# Fitting a minibinder to an LCCL domain

This site posed a mixed chemical problem. Built largely from loops, it set positively charged arginines and lysines beside aromatic and aliphatic side chains, so a binder had to accommodate both charged and greasy surfaces. The target was an LCCL domain-containing protein from Hucho hucho.

Target sequence: QIIVYVCVCVVTHYPPTTPSVVPAIECDVRAGKINLPEFIAKCPSDCKQTKSQIYGTGVFASISSICNAAIHSGVITNSGGKVIVRKMAGQNIYRGSNSHGLRSLSLPKWRESFVVSVGKPKKGVIYPSTLDYIPSRPTYSKTGEVEFFF

Starting binder, 92 residues: MFKKLMKKIKSIELLKLLVEYKKLMKDPDSSYEKWEKVEKKIIKVLKDYNDEDPDYKDFLKYLENGDISDDFAEDFFKYLDEDLPKDIKKLQ

Here is the predicted structure of the unmutated complex.
Amino acid sequence: QIIVYVCVCVVTHYPPTTPSVVPAIECDVRAGKINLPEFIAKCPSDCKQTKSQIYGTGVFASISSICNAAIHSGVITNSGGKVIVRKMAGQNIYRGSNSHGLRSLSLPKWRESFVVSVGKPKKGVIYPSTLDYIPSRPTYSKTGEVEFFF
Amino acid sequence: MFKKLMKKIKSIELLKLLVEYKKLMKDPDSSYEKWEKVEKKIIKVLKDYNDEDPDYKDFLKYLENGDISDDFAEDFFKYLDEDLPKDIKKLQ
Repeated sequence: QIIVYVCVCVVTHYPPTTPSVVPAIECDVRAGKINLPEFIAKCPSDCKQTKSQIYGTGVFASISSICNAAIHSGVITNSGGKVIVRKMAGQNIYRGSNSHGLRSLSLPKWRESFVVSVGKPKKGVIYPSTLDYIPSRPTYSKTGEVEFFF
Repeated sequence: MFKKLMKKIKSIELLKLLVEYKKLMKDPDSSYEKWEKVEKKIIKVLKDYNDEDPDYKDFLKYLENGDISDDFAEDFFKYLDEDLPKDIKKLQ
């Protein structure tokens, strides 16, 4: 059940420490879909095969997939792994390149950037919960009702 | 959907400009000035087209301000990759 208005306004639970295994994100998850300034993501194997789009080199527009940006940067291989994603201000131009077997594209102005790294995350940097994902753009009906798609 | 917007506008000039836009995306040496020039031309074509369509307004906002949903942007990039070549081929 998704309560559109109430879920936006109330966050009363923290992610539990109970799960010993953190699930990987999907290969096509974009950095812009996660509403945290810095977070940990576990990338599955074989994201190169999905050809999820990436824009930039080193610094990526947040419309780029996290895991292919990580491979393109050389911080993980196609075997996957944990990465740290740090959001940054947008740039007026992003330059594409071929790196680590992936092609990224160039893009003009985009509002938000990110970089990927590995290593020990700073204190307080967490894995995103489902509440940290930005929902898909709502589809308006003639009655004005909003529908969310995750 | 961006594809439906392009069919509604029916502009050969816009299609040719989107080909140039796509070329810039594939060019690692594309400059801010080249991007601005192409985007300014696209904006001019769109402003000559008067429509209340929300997708038209969103596309114009993207080009002018970079202020657009990720979902709309992804749909536009998918159009450039998958549908634009088909639309260009129809001009031949």

Nothing was measured in a laboratory: structures and outcomes alike were computed. Each mutant was built on and compared with the current lead, the best design up to that point.

## Glu74Asn

In helix 5, the binder's Glu74 packed on the target's Arg30 and formed a salt bridge with it. When it came to Glu74Asn, predicted binding got worse, and the mutant was dropped. Shorter and neutral, asparagine only grazed Arg30 and Ile63, so the missing charge pair probably mattered.

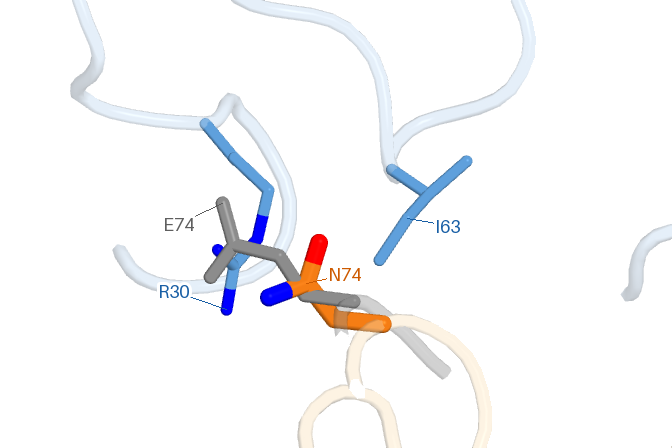
Glu74Asn near the target's Arg30 and Ile63, with the old side chain gray, the new one orange and target residues blue. Dashes in these pictures mark polar contacts in a single prediction; some don't hold up in repeat predictions, and the text doesn't count them.

## Trp35Leu and Glu39Leu

In helix 3, Trp35 lay against the target's Ile93, Leu107 and Pro108, and Glu39 against Pro108. This pair worsened predicted binding and was discarded. Leu39 still met Pro108, but Leu35 made only glancing contacts, and backbone hydrogen bonds to the target's Arg95, Arg103 and Ser106 disappeared. Leucine may have been too small to replace the indole.

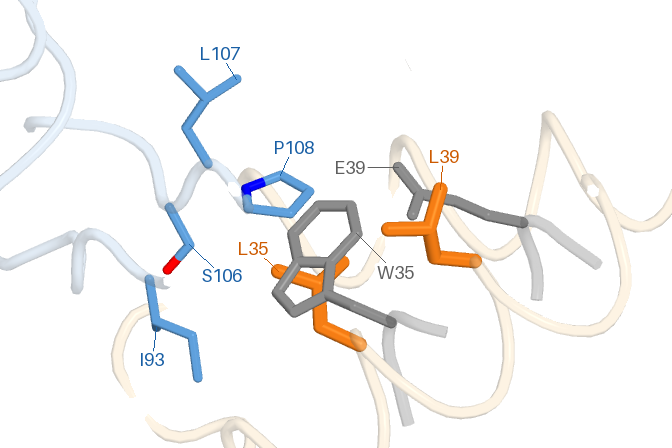
Trp35Leu and Glu39Leu beside the target's Ile93, Ser106, Leu107 and Pro108.

## Met25Gln

Met25, in helix 2, packed on the target's Tyr55 and shared a backbone hydrogen bond with Ser106. When Met25Gln was introduced, modelled binding improved, making this the current lead. Glutamine kept the hydrogen bond but lost the Tyr55 packing, so the contacts did not explain the gain.

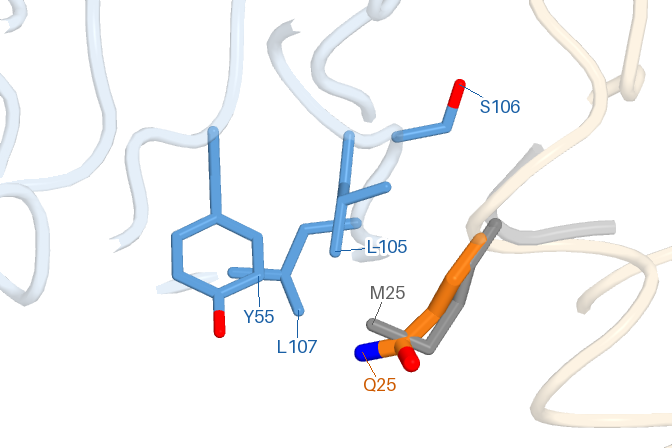
Met25Gln among the target's Tyr55, Leu105, Ser106 and Leu107.

## Asp58Gln, Gly66Lys and Asp67Met

Asp58, in helix 4, had no lasting partner. In the following loop, Gly66 hydrogen-bonded to the backbone of the target's Arg111, which Asp67 brushed. Upon mutation, the complex was predicted to form about as readily, and the lead stood. Lys66 still bonded to Arg111 through its own backbone, which may explain the tolerance, while Gln58 and Met67 added little contact.

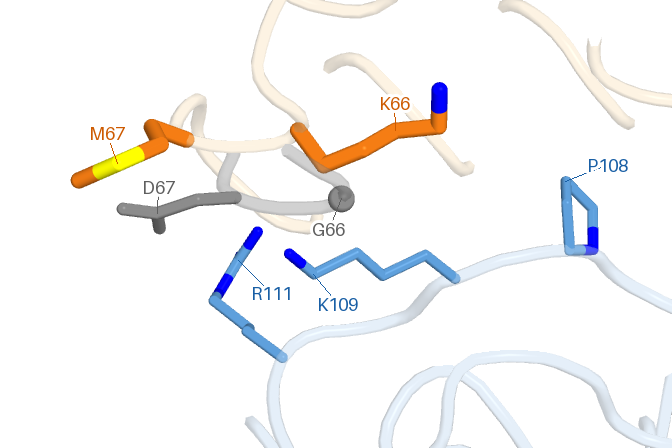
Gly66Lys and Asp67Met near the target's Pro108, Lys109 and Arg111.

## Asn65Asp and Phe72Glu

Asn65, in helix 4, skimmed the target's Lys109; Phe72, in helix 5, had no steady contact. The mutant was a weaker predicted binder and was set aside. Glu72 gained a salt bridge to the target's Arg137, but the binder's Tyr21 left Pro108 and Gly66 lost its bond to Arg111. One new charge pair apparently could not compensate.

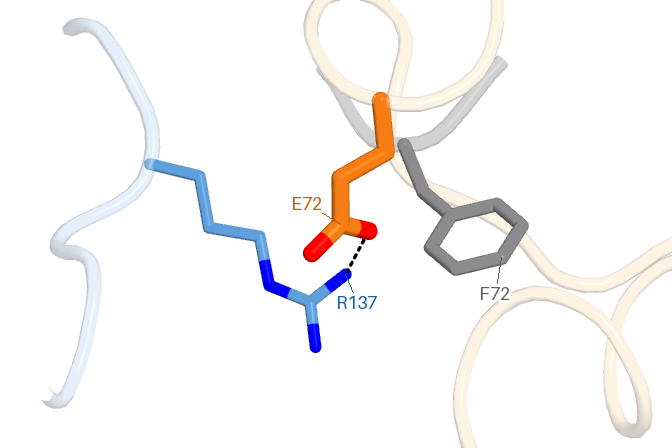
Phe72Glu beside the target's Arg137.

## Asp55Arg, Ser69Asp and Asp70Ile

The binder's Asp55, in helix 4, had no regular partner, and loop residue Ser69 grazed the target's Trp110 and Arg111. Asp70, in helix 5, packed on Ile63 and paired with Arg111. For this trio, predicted binding got better, and all three were carried forward.

Arg55 remained unengaged, Asp69 packed on the target's Arg137, and Ile70 nestled against Arg30, Gly32, Lys33 and Ile63. Arginine and lysine have hydrocarbon stems, so packing on them plausibly outweighed the lost salt bridge, though no mutation was tested alone.

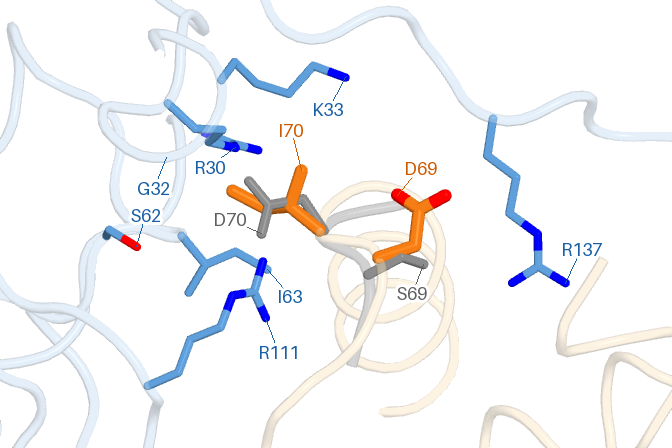
Asp70Ile and Ser69Asp with the target's Arg30, Gly32, Lys33, Ile63, Arg111 and Arg137.

## Ser30Arg and Glu39Arg

The binder's loop residue Ser30 lightly touched the target's Ile93, Arg95 and Ser106, while Glu39 packed on Pro108 and paired with Lys109. These mutations reduced predicted binding and were not kept. Arg39 lost both contacts, the new arginine at 30 made only faint ones, and neighboring backbone bonds to Ser106 and Arg95 vanished. Repulsion from the positive surface was a likely contributor.

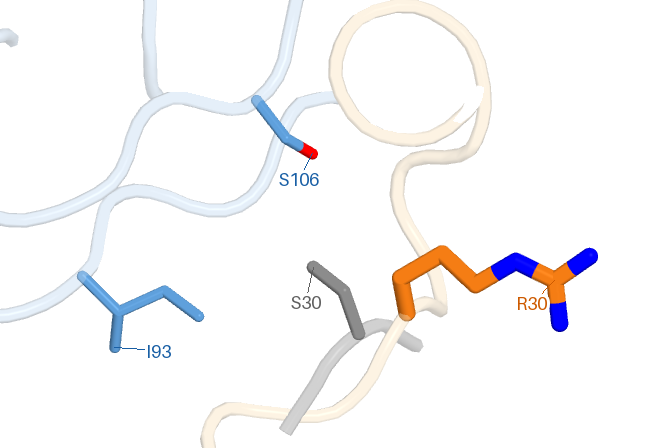
Ser30Arg near the target's Ile93 and Ser106.

## Ile68Leu and Phe77Val

Loop residue Ile68 rested on the target's Trp110, and Phe77, in helix 5, on Tyr55, Ile63 and Leu107. With both mutations introduced, modelled binding declined steeply, and the lead was retained. No reliable bound arrangement emerged, leaving no contacts to interpret. Either reshaping residue 68 or removing the ring at 77 could have undermined the hydrophobic fit.

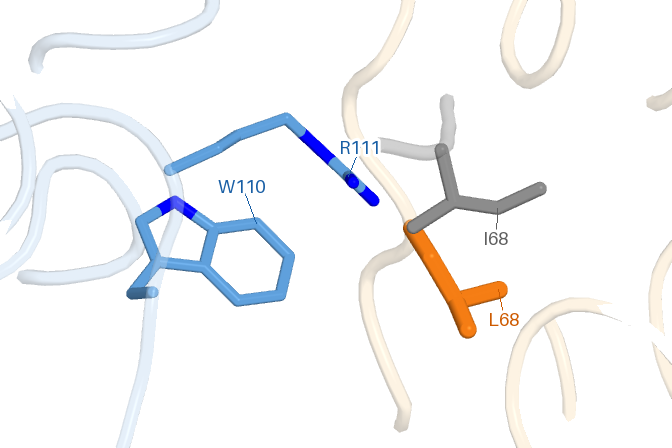
Ile68Leu with the target's Trp110 and Arg111.

## Asp58Trp and Phe77Trp

Asp58 just reached the target's Arg137, while Phe77 sat on Tyr55, Ile63 and Leu107. Upon mutation, the complex was predicted to form far less readily, and the mutant was dropped. Trp58 found no partner, and Trp77 lost Ile63. With valine and tryptophan both appearing in large losses, position 77 seemed sensitive to size, though neither was tried alone.

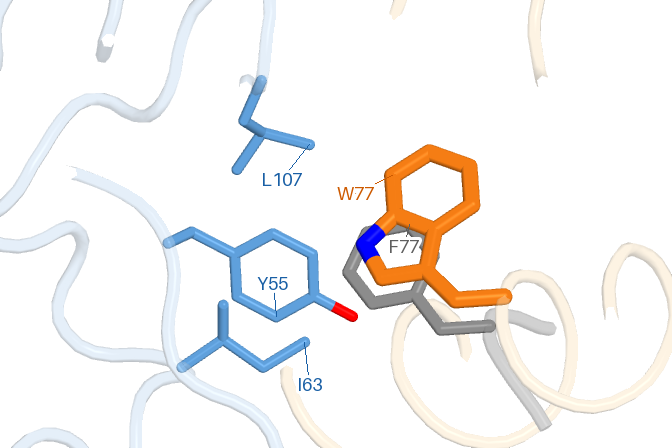
Phe77Trp against the target's Tyr55, Ile63 and Leu107.

## Tyr56Ala and Asn65Asp

Tyr56, in helix 4, made no persistent target contact, and Asn65 skimmed the target's Lys109. This mutant was a stronger predicted binder and became the current lead. Neither position gained contacts, although the binder's Trp35 regained packing on Ser106; the cause remained unclear. Asn65Asp had now appeared in both a loss and a gain, suggesting that its companion mutations mattered.

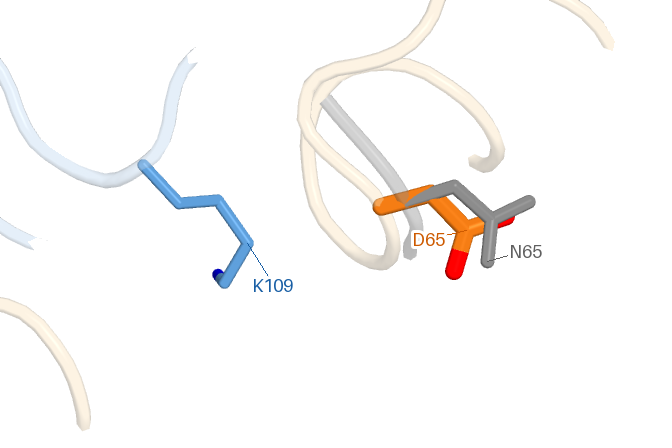
Asn65Asp near the target's Lys109.

## Trp35Phe and Ile70Glu

Trp35 covered the target's Ile93, Ser106, Leu107 and Pro108, while Ile70 met Arg30, Gly32, Lys33 and Ile63. Here predicted binding got worse, and neither mutation was kept. Phe35 retained the same partners; Glu70 formed a salt bridge with Arg30 but no longer packed on Lys33. Position 70 may have preferred hydrocarbon to charge, though the smaller ring at 35 could also have contributed.

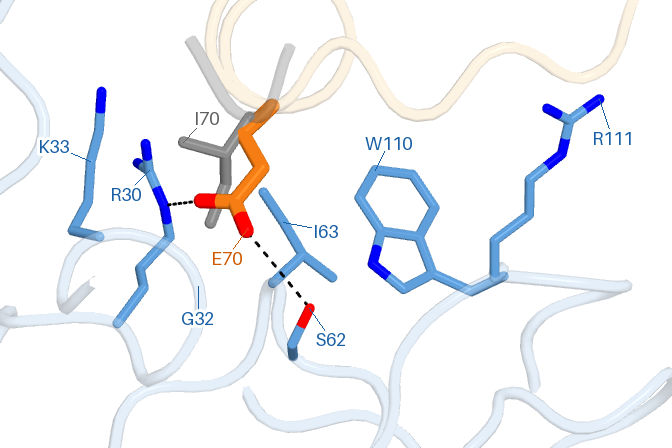
Ile70Glu among the target's Arg30, Gly32, Lys33, Ile63, Trp110 and Arg111.

## Asp51Leu and Ile68Val

Loop residue Asp51 had no steady target partner. Ile68 packed on the target's Trp110 and hydrogen-bonded through its backbone to Arg111. This pair improved predicted binding and gave a new lead. Val68 preserved both interactions and Leu51 made none, leaving the gain unexplained. Valine shares isoleucine's branching next to the backbone, which perhaps suited this loop.

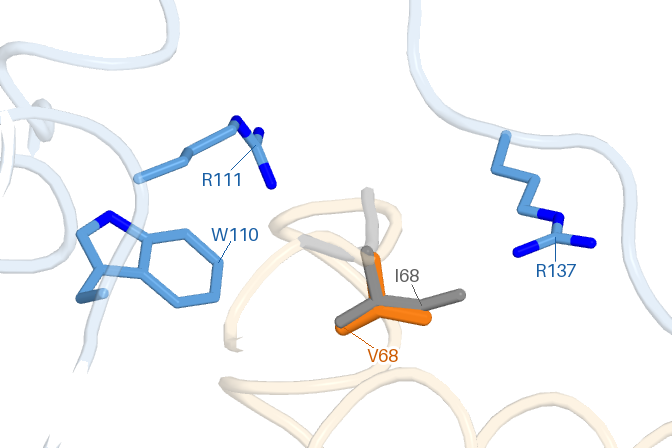
Ile68Val near the target's Trp110, Arg111 and Arg137.

## Lys26Gln and Ile70Leu

Lys26, in helix 2, packed on the target's Arg103 and bonded to it through the backbone. Ile70 now touched Trp110 as well as its earlier partners. When these mutations were introduced, modelled binding held roughly steady, so the lead stayed. Gln26 kept both interactions and Leu70 lost only Arg30, suggesting that either aliphatic side chain could serve at 70.

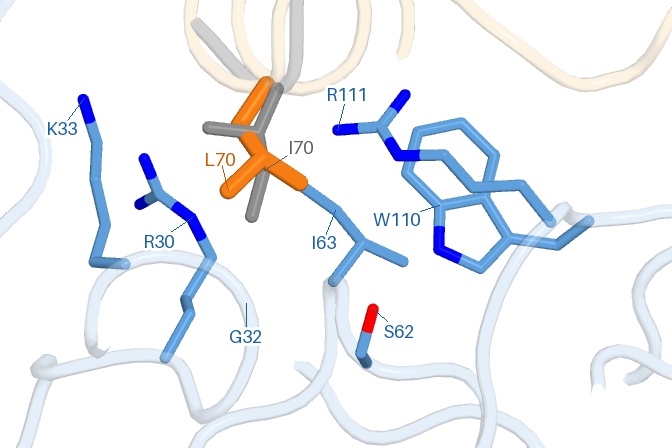
Ile70Leu among the target's Arg30, Gly32, Lys33, Ile63, Trp110 and Arg111.

## Leu63Gln

The binder's Leu63, in helix 4, made a backbone hydrogen bond to the target's Lys109. Upon Leu63Gln, the complex was predicted to form less readily, and the mutation was discarded. Gln63 lost that bond. Since glutamine offers the same backbone atoms, leucine may have helped indirectly, by holding the helix in position.

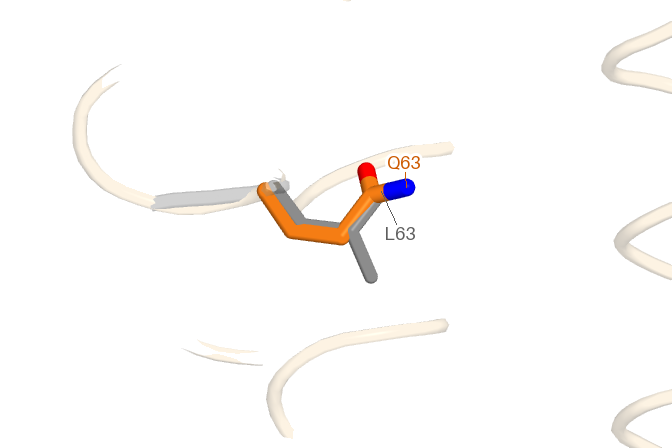
Leu63Gln, with no target residue close enough to be drawn.

## Tyr21Lys, Tyr32Phe and Glu74Gly

Tyr21, in helix 2, packed on the target's Pro108; Tyr32, in helix 3, brushed Asn92 and Ile93; and Glu74 paired with Arg30. The mutant was a much weaker predicted binder and was abandoned. Phe32 packed on Ile93, but Lys21 and Gly74 scarcely reached their former partners. Losing the salt bridge probably hurt, as with Glu74Asn, and glycine also tends to destabilize helices.

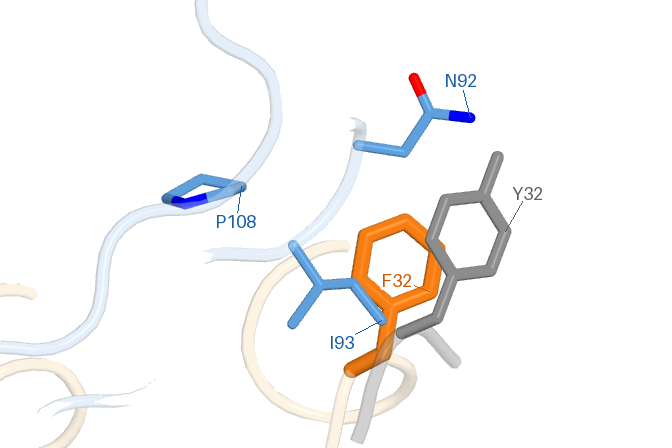
Tyr32Phe near the target's Asn92, Ile93 and Pro108.

## Val68Phe

Val68 packed on the target's Trp110, with its backbone bonded to Arg111. With Val68Phe, predicted binding got worse, so valine stayed. Phe68 still met Trp110, but the hydrogen bond disappeared, as did the salt bridge from the binder's Glu39 to Lys109. The bulky ring probably displaced the loop.

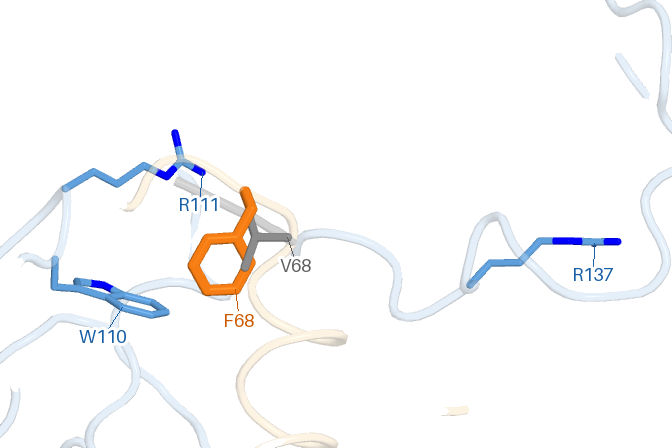
Val68Phe near the target's Trp110, Arg111 and Arg137.

## Pro54Asn and Leu63Glu

Pro54, in helix 4, lay on the target's Tyr140, Gly144 and Glu145, while Leu63 bonded to Lys109. This pair greatly worsened predicted binding and was dropped. Asn54 gained a hydrogen bond to the Gly144 backbone but lost Glu145. Glu63 lost its bond, and the binder's Glu39 and Gly66 lost contacts too. A polar residue at 63 again seemed disruptive, though Pro54Asn may have shared responsibility.

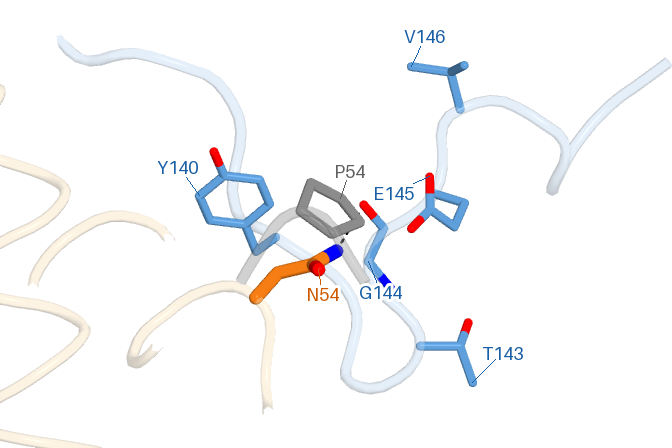
Pro54Asn near the target's Tyr140, Gly144 and Glu145.

## The final design

The best design carried Met25Gln, Asp51Leu, Asp55Arg, Tyr56Ala, Asn65Asp, Ile68Val, Ser69Asp and Asp70Ile. It was predicted to bind far better than the starting design, with a confidently modelled interface.

Final sequence: MFKKLMKKIKSIELLKLLVEYKKLQKDPDSSYEKWEKVEKKIIKVLKDYNLEDPRAKDFLKYLEDGDVDIDFAEDFFKYLDEDLPKDIKKLQ

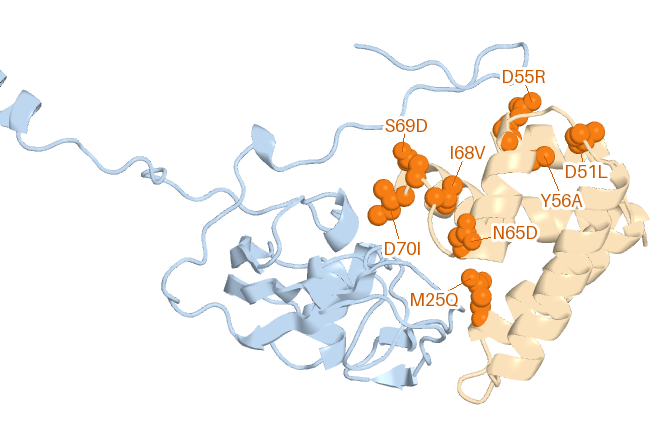
The final complex, with the target pale blue, the binder pale orange and side chains that differ from the start as orange spheres.

## What the target wanted from a binder

The predictions favored well-fitted hydrophobic side chains: Phe77 on the target's Tyr55, Ile63 and Leu107; Trp35 across Ile93 and Ser106 to Pro108; compact Val68 on Trp110; and isoleucine or leucine at 70, beside Lys33 and Ile63. Much of this evidence came from combined mutations.

Acidic residues suited particular partners, most clearly Glu74 with the target's Arg30, and probably Glu39 with Lys109. Backbone hydrogen bonds from binder residues 25–28, 30, 63, 66 and 68 completed the interface, with leucine preferred at 63.

The predictions argued against removing the acid at 74, placing an aromatic ring at 68 or making 63 polar. More tentatively, they discouraged resizing 35 or 77 and adding arginines at 30 and 39. Even on this positive surface, a new salt bridge did not guarantee better predicted binding.